# Nanobody designs against ribosome-binding factor A

The target is ribosome-binding factor A from the Parcubacteria group: MDEKRIQRIQNTIQNELGRIIQEEFDIPPKTLISITKVEISPDKQNANIYVSIFPDEKRDHTIDLLKKGAGYLKSFLEKRIRMHPIPKLHFTYDKTIAQTSRVYALMKHRDTKKSNA

The starting nanobody, numbered sequentially along its chain, is: DVQLVESGGGLVHPGGSLRLSCAASGRTSSIYAMGWFRQAPGKDREFVAAIRWSDGSTYYADSVQGRFTISRDNDKNSVYLQMNSLKPEDTAVYYCAAIFAVKNPGYRHGVAYWGRGTQVTVSS

Every structure and binding outcome described here is a computational prediction, not a measurement.

## Tyr59 to Trp and Ile99 to Gly

Is predicted binding preserved, improved or reduced when the starting nanobody takes Tyr59 to Trp in CDR2 and Ile99 to Gly in CDR3?

It is reduced. One mutation enlarges an aromatic ring and the other removes a hydrophobic side chain. Neither design settles into a reliable position on the target, so contacts cannot explain the difference. The starting sequence remains the current lead.

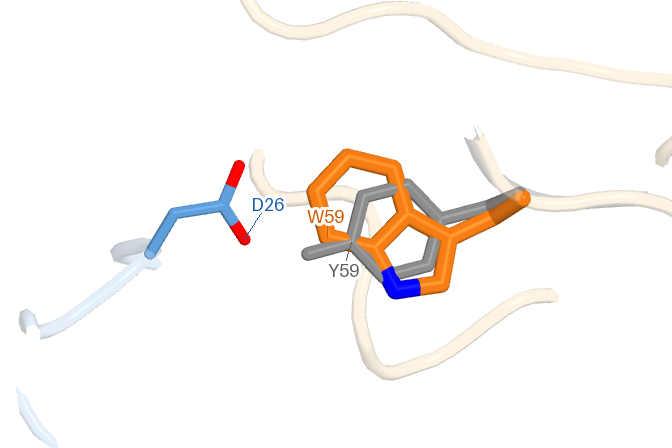
Tyr59 to Trp near target Asp26, with the old binder overlaid on the new pose and, as in all close-ups, the old side chain gray, the new one orange and target residues blue. In every panel, a dashed line is a polar contact in that particular model; the description keeps to bonds found in a majority of the models.

## Tyr107 to His and His109 to Gly

What is the net effect on predicted binding of two CDR3 mutations, Tyr107 to His and His109 to Gly?

There is a net gain, and a defined pose appears where there was none. The binder's Gly109 makes backbone hydrogen bonds with target Ile27 and Pro28, while His107 just grazes target Pro29. Smaller residues may let CDR3 approach this target loop, although the two effects cannot be separated. Both mutations enter the current lead.

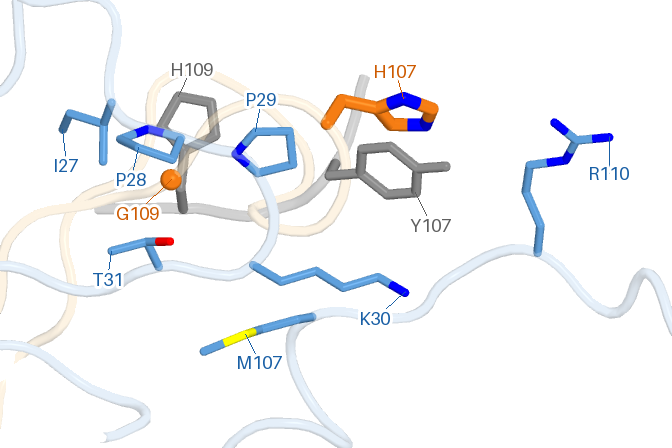
Tyr107 to His and His109 to Gly beside target residues Ile27 through Thr31.

## Ile99 to Tyr

Imagine a binder that differs from the current lead only by Ile99 to Tyr. How would its predicted affinity compare?

It would be much lower. Ile99 in CDR3 rests against target Leu32, a natural pairing of aliphatic side chains. With tyrosine the model finds no dependable pose, perhaps because the long ring and its hydroxyl cannot reproduce that fit. Isoleucine stays.

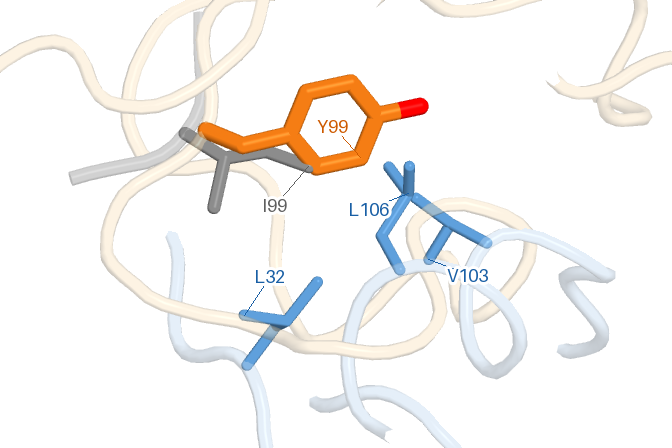
Ile99 to Tyr, overlaid on the earlier pose, with target Leu32, Val103 and Leu106.

## Gly110 to Pro

Which better describes the Gly110 to Pro design in the predictions: a stronger binder than the current lead, or a weaker one?

It is a far weaker one. Gly110 in CDR3 hydrogen-bonds, backbone to backbone, with Thr31 and Ile33 on a target strand. Proline has no amide hydrogen to donate and restricts the chain's shape, which probably explains why the pose becomes uncertain. The mutation is dropped.

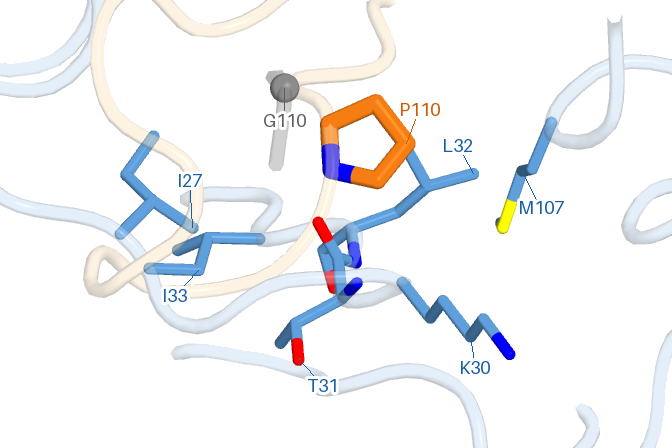
Gly110 to Pro, overlaid on the earlier pose, with target Thr31, Leu32 and Ile33.

## Gly109 to Phe

Does Gly109 to Phe in CDR3 preserve, improve or reduce predicted binding?

It improves it. Glycine's backbone bonds to target Ile27 and Pro28 give way to a ring that packs against target Lys30, Leu32 and Met107. Covering this largely nonpolar surface is a plausible source of the gain. Elsewhere, the binder's Phe100 stops packing on target Gln22, and the backbones of Phe100 and Ala101 hydrogen-bond to it instead. Phe109 joins the current lead.

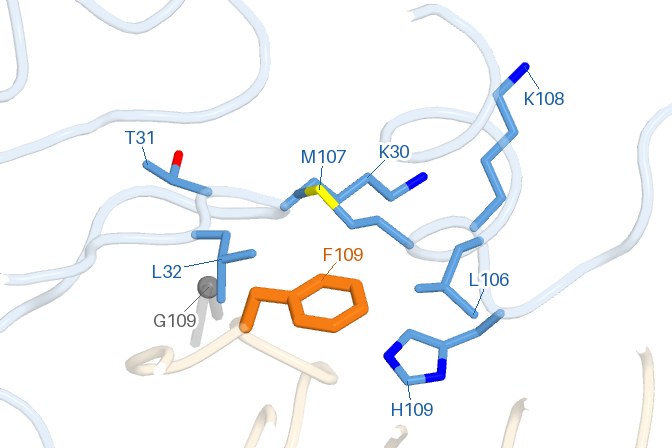
Gly109 to Phe with target Lys30, Leu32 and Met107.

## Ala33 to Gly

What is the net effect on modelled binding when the current lead takes Ala33 to Gly in CDR1?

The result is a large loss. Alanine's methyl group touches Leu106 on a target helix, and without it no convincing pose remains. Glycine may both leave a gap beside the leucine and loosen the binder's loop. Ala33 is retained.

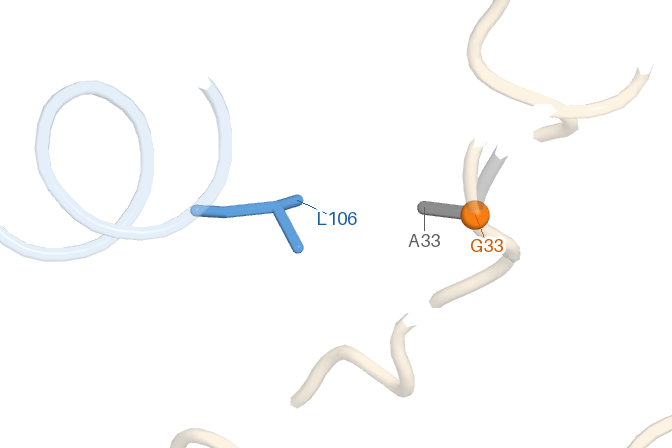
Ala33 to Gly, overlaid on the earlier pose, with target Leu106.

## Tyr59 to Arg

Suppose Tyr59 to Arg in CDR2 is the only departure from the current lead. How would the expected affinity compare?

It would be far lower. The tyrosine ring lies against target Ala105 and Leu106, whereas the arginine design cannot be placed with confidence. A flexible, charged side chain is probably a poor cover for this hydrophobic patch, and nearby target Arg102 might repel it. Tyrosine stays.

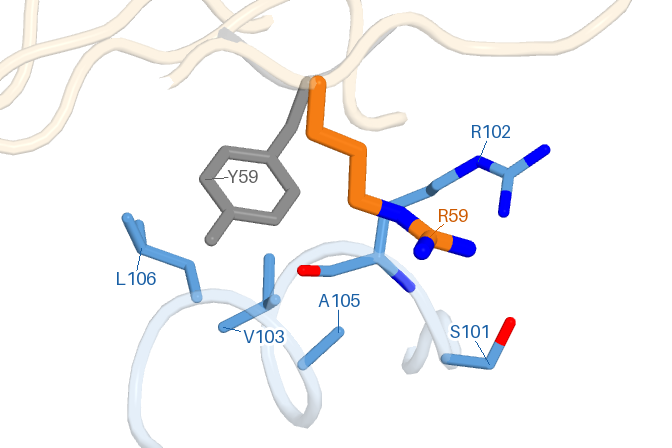
Tyr59 to Arg, overlaid on the earlier pose, with target Arg102, Ala105 and Leu106.

## Gly110 to Tyr

Is the Gly110 to Tyr design predicted to bind more strongly or more weakly than the current lead?

It is predicted to bind much more strongly. In the current lead, Gly110 offers only backbone bonding to target Ile33. Tyrosine keeps that, restores the backbone link to target Thr31, packs against target Leu32 and Met107, and hydrogen-bonds to the Met107 backbone. Unlike proline, it can add a hydrophobic surface while still pairing with the strand, which is the likely advantage.

Other contacts adjust too. The binder's Arg52 bonds to the backbone of target Ala105, its Arg108 pairs with the backbone of target Lys30, and its Phe109 leaves target Met107. Binder Phe100 packs on target Gln22 again as the backbone bonds from Phe100 and Ala101 disappear. This design becomes the current lead.

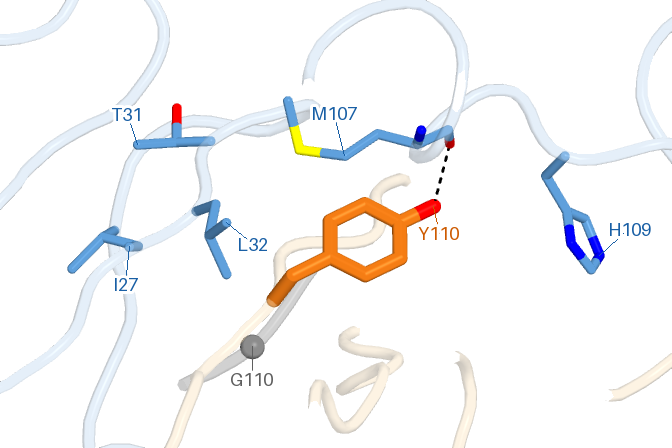
Gly110 to Tyr with target Thr31, Leu32 and Met107.

## Ala50 to Asn

Following Ala50 to Asn in CDR2, is computed binding preserved, improved or reduced?

It is sharply reduced. Asparagine still packs on target Leu106, as alanine does, and even adds a hydrogen bond to its backbone, but the pose shifts. Binder Tyr32 loses its own bond to that backbone, Arg27 loses its bond to target Gln22, and Phe37 moves from target Phe54 to Val103. New packing of binder Tyr32 and Ile99 on target Met107 does not compensate. The site seems to have little room for a larger, polar group, and Ala50 stays.

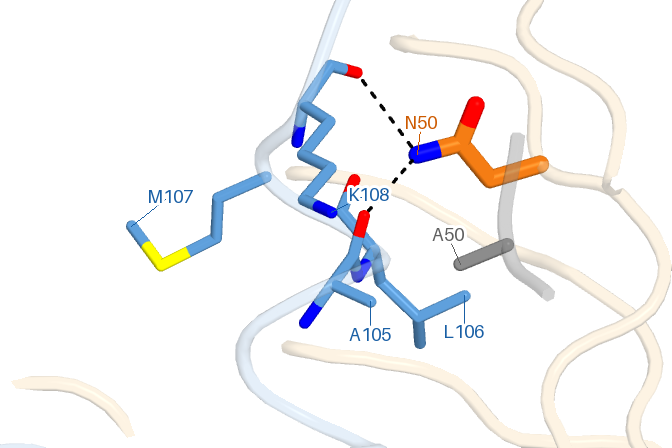
Ala50 to Asn beside target residues Ala105 through Lys108.

## Phe109 to Trp and Val111 to Arg

What is the predicted net effect of combining Phe109 to Trp with Val111 to Arg in CDR3?

It is a large loss, with a shifted pose. In the current lead, Phe109 now packs on target Asp26 and Ile27, and Val111 on target Gly18 and Gln22. Trp109 instead lands on target Ser34, Thr36 and Ile97, while Arg111 sits near the like charge of target Lys37. Binder Arg27 and Phe100 lose target Gln22, and Phe37 loses target Phe54. Added bulk, charge repulsion or both could be responsible, and neither mutation is kept.

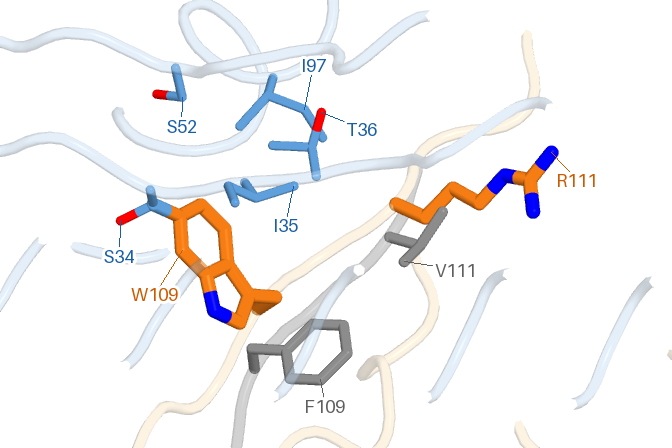
Phe109 to Trp and Val111 to Arg, with the old binder overlaid on the new pose, near target Ser34, Thr36 and Ile97.

## Tyr110 to Phe

Picture the current lead with only Tyr110 to Phe. How would its predicted affinity compare?

It would be roughly unchanged. Phenylalanine keeps the backbone pairing with target Thr31 and Ile33 and the packing on target Leu32 and Met107. Only the hydrogen bond to the Met107 backbone goes, suggesting that the ring matters more than the hydroxyl. With no clear gain, the current lead keeps tyrosine.

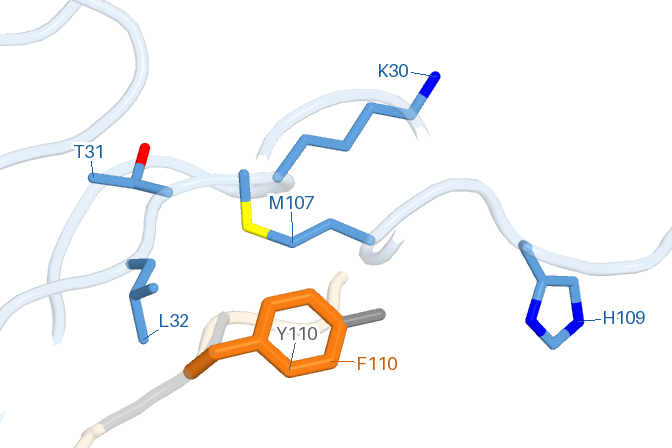
Tyr110 to Phe with target Thr31, Leu32 and Met107.

## Asn104 to Asp

Does Asn104 to Asp in CDR3 make a stronger or a weaker binder in the model?

Neither, as the two come out about equal. Asparagine hydrogen-bonds to target Asp26, while aspartate, which shares that residue's negative charge, makes no lasting contact. Binder His107 also loses its bond to the target Ile27 backbone and its packing on Pro29. These loop contacts appear to contribute little. The current lead is unchanged.

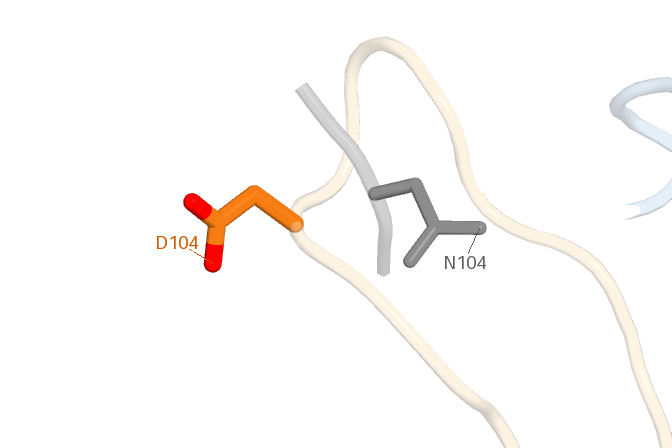
Asn104 to Asp, with the old binder overlaid on the new pose and no target residue close enough to draw.

## Ala112 to Pro

Is predicted binding preserved, improved or reduced by Ala112 to Pro in CDR3?

It is greatly reduced. Ala112 pairs its backbone with that of target Ile33, and the proline design has no reliable pose. As at binder position 110, removing an amide hydrogen and constraining the chain probably disrupts pairing with the target strand. Alanine stays.

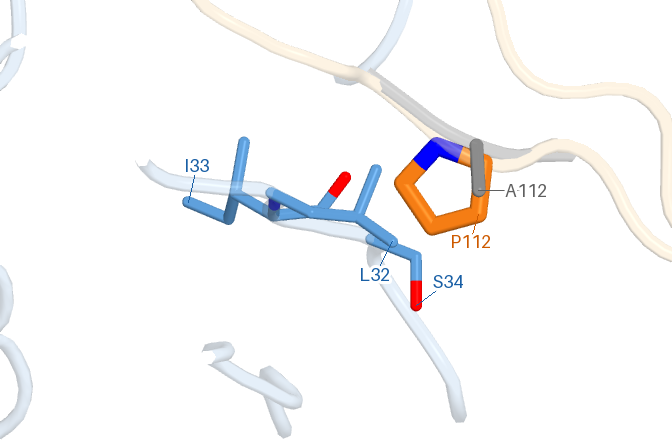
Ala112 to Pro, overlaid on the earlier pose, with target Leu32, Ile33 and Ser34.

## Ile99 to Thr

What net effect does Ile99 to Thr have on the current lead's computed binding?

It causes a large loss. Threonine is branched like isoleucine but shorter and polar, and it gives up the packing on target Leu32 without finding a steady partner. Binder Arg27 and Tyr32 lose their hydrogen bonds to target Gln22 and the Leu106 backbone. Tyr32 now packs on target Met107, and binder Phe37 trades target Phe54 for Val103. Together with the tyrosine result, this suggests that position 99 needs a nonpolar side chain of isoleucine's size. Ile99 remains.

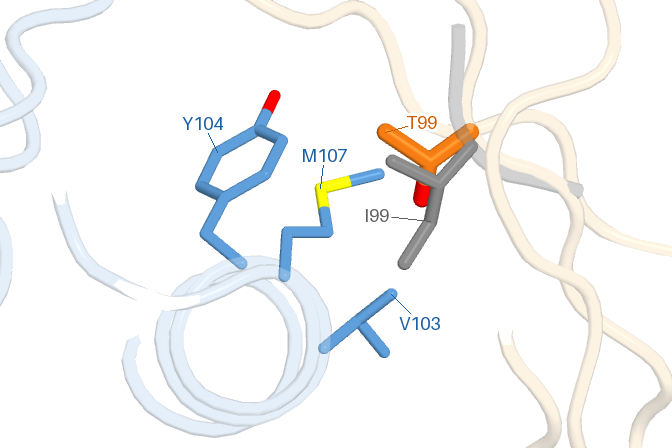
Ile99 to Thr, with the old binder overlaid on the new pose, near target Val103, Tyr104 and Met107.

## Ile99 to Val and Tyr110 to Ala

Imagine the current lead carrying both Ile99 to Val and Tyr110 to Ala. How would the expected affinity compare?

It would be much lower, and the pose is no longer well defined. Both original side chains pack on target Leu32, and Tyr110 also covers target Met107. Shrinking them together probably leaves too little hydrophobic contact, though the share due to each is unknown. Both mutations are discarded.

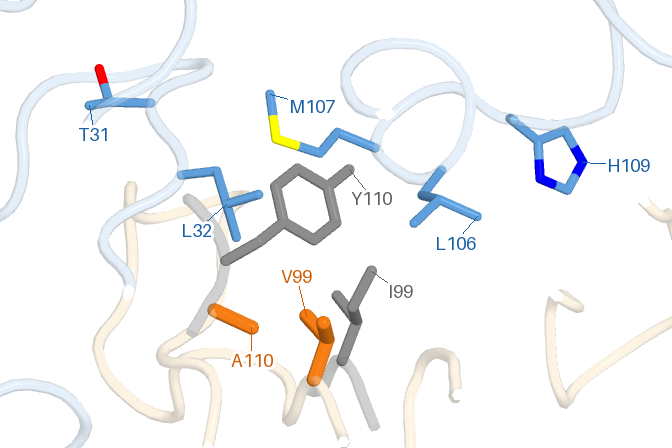
Ile99 to Val and Tyr110 to Ala with target Leu32, Leu106 and Met107.

## Ile51 to His and Arg108 to Glu

With Ile51 to His in CDR2 and Arg108 to Glu in CDR3, is the binder predicted to be stronger or weaker?

It is neither, and performs about as well as the current lead. Ile51 only brushes target Leu106, and histidine has no steady contact. Glu108 keeps arginine's backbone pairing with target Lys30 despite the reversed charge, which suggests that this position works mainly through its main chain. Binder Arg52 gains packing on target His109, but the current lead stands.

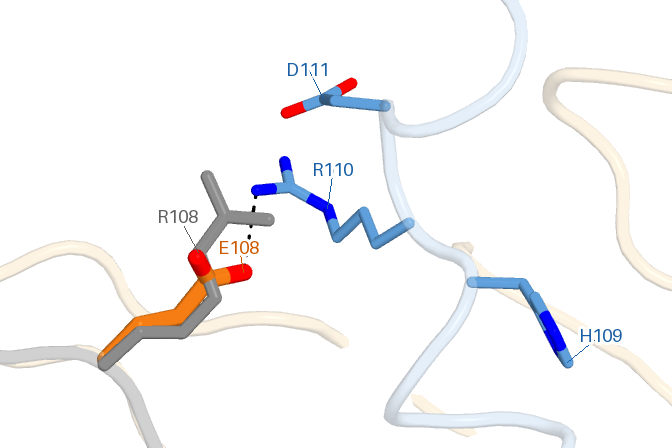
Arg108 to Glu near target His109, Arg110 and Asp111.

## Arg108 to Thr and Tyr110 to Ala

Do Arg108 to Thr and Tyr110 to Ala together preserve, improve or reduce modelled binding?

They reduce it greatly, leaving no trustworthy pose. In the current lead these residues pair with the target backbone at Lys30, Thr31 and Ile33, and the tyrosine ring covers target Leu32 and Met107. Losing the ring is the likelier cause, since position 108 tolerates glutamate, but Tyr110 to Ala is never tested alone. Neither mutation is adopted.

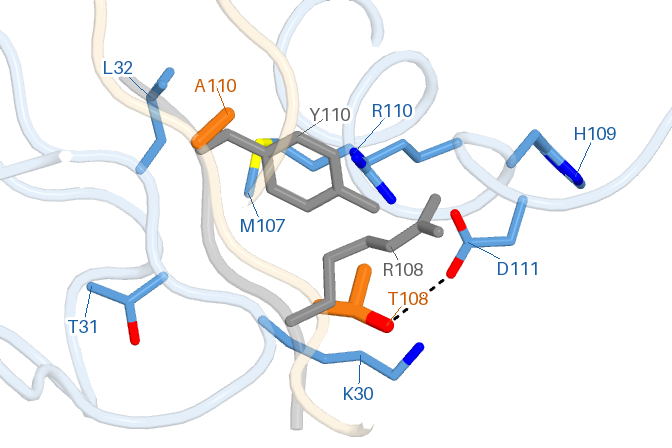
Arg108 to Thr and Tyr110 to Ala with target Lys30, Thr31, Leu32 and Met107.

## Tyr113 to Gly

What is the net effect on predicted binding of Tyr113 to Gly in CDR3?

There is a large loss. Tyrosine lies against Gly18 on a target helix and hydrogen-bonds to target Gln22 and to the backbones of Gly18 and Arg19. Glycine holds none of these contacts, and binder Val111 also loses its packing on target Gly18. Because that target residue has no side chain, it probably leaves a flat spot suited to a ring. Tyr113 stays.

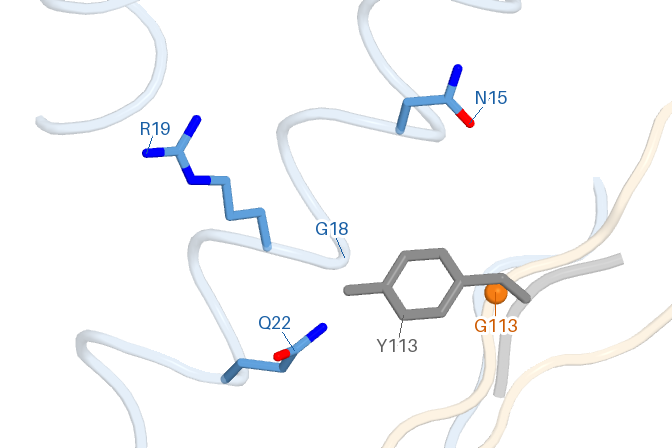
Tyr113 to Gly with target Gly18, Arg19 and Gln22.

## The final design and what the target wants

The best design overall carries Tyr107 to His, His109 to Phe (by way of glycine) and Gly110 to Tyr. It is predicted to bind far better than the starting nanobody, with a confidently modelled interface.

Its sequence is: DVQLVESGGGLVHPGGSLRLSCAASGRTSSIYAMGWFRQAPGKDREFVAAIRWSDGSTYYADSVQGRFTISRDNDKNSVYLQMNSLKPEDTAVYYCAAIFAVKNPGHRFYVAYWGRGTQVTVSS

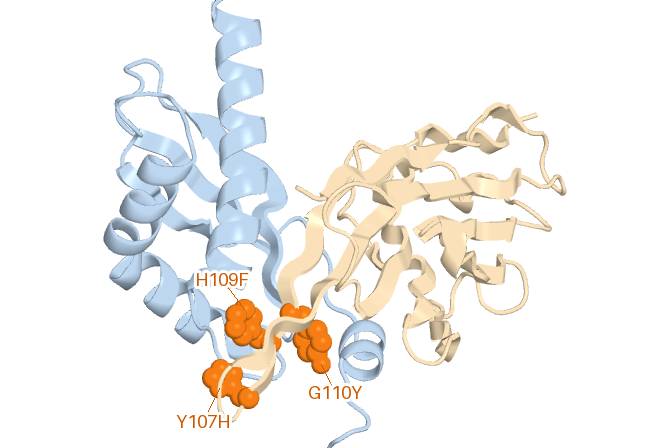
The final complex, with the target pale blue, the binder pale orange and side chains that differ from the start as orange spheres.

The predictions favor a CDR3 that pairs its backbone with target Lys30, Thr31 and Ile33 through binder positions 108, 110 and 112. They favor covering the neighboring hydrophobic surface with isoleucine at 99, against target Leu32, and tyrosine or phenylalanine at 110, against target Leu32 and Met107. Phenylalanine is preferred to glycine at 109, and Tyr113 appears important against the target helix at Gly18, Arg19 and Gln22.

Around target Leu106, the models prefer small alanines at binder positions 33 and 50 and tyrosine at 59. The binder's framework adds contacts that no mutation tests directly, including Phe37 on target Phe54, Phe47 on target Val103 and a salt bridge from Asp62 to target Arg102. Binder positions 51, 104 and 108 look more tolerant.

The predictions argue against proline at binder positions 110 and 112, polar or charged replacements facing target Leu32 and Leu106, and stripping away the side chains that cover these patches. An extra hydrogen bond is not expected to help if it comes at the cost of the surrounding fit.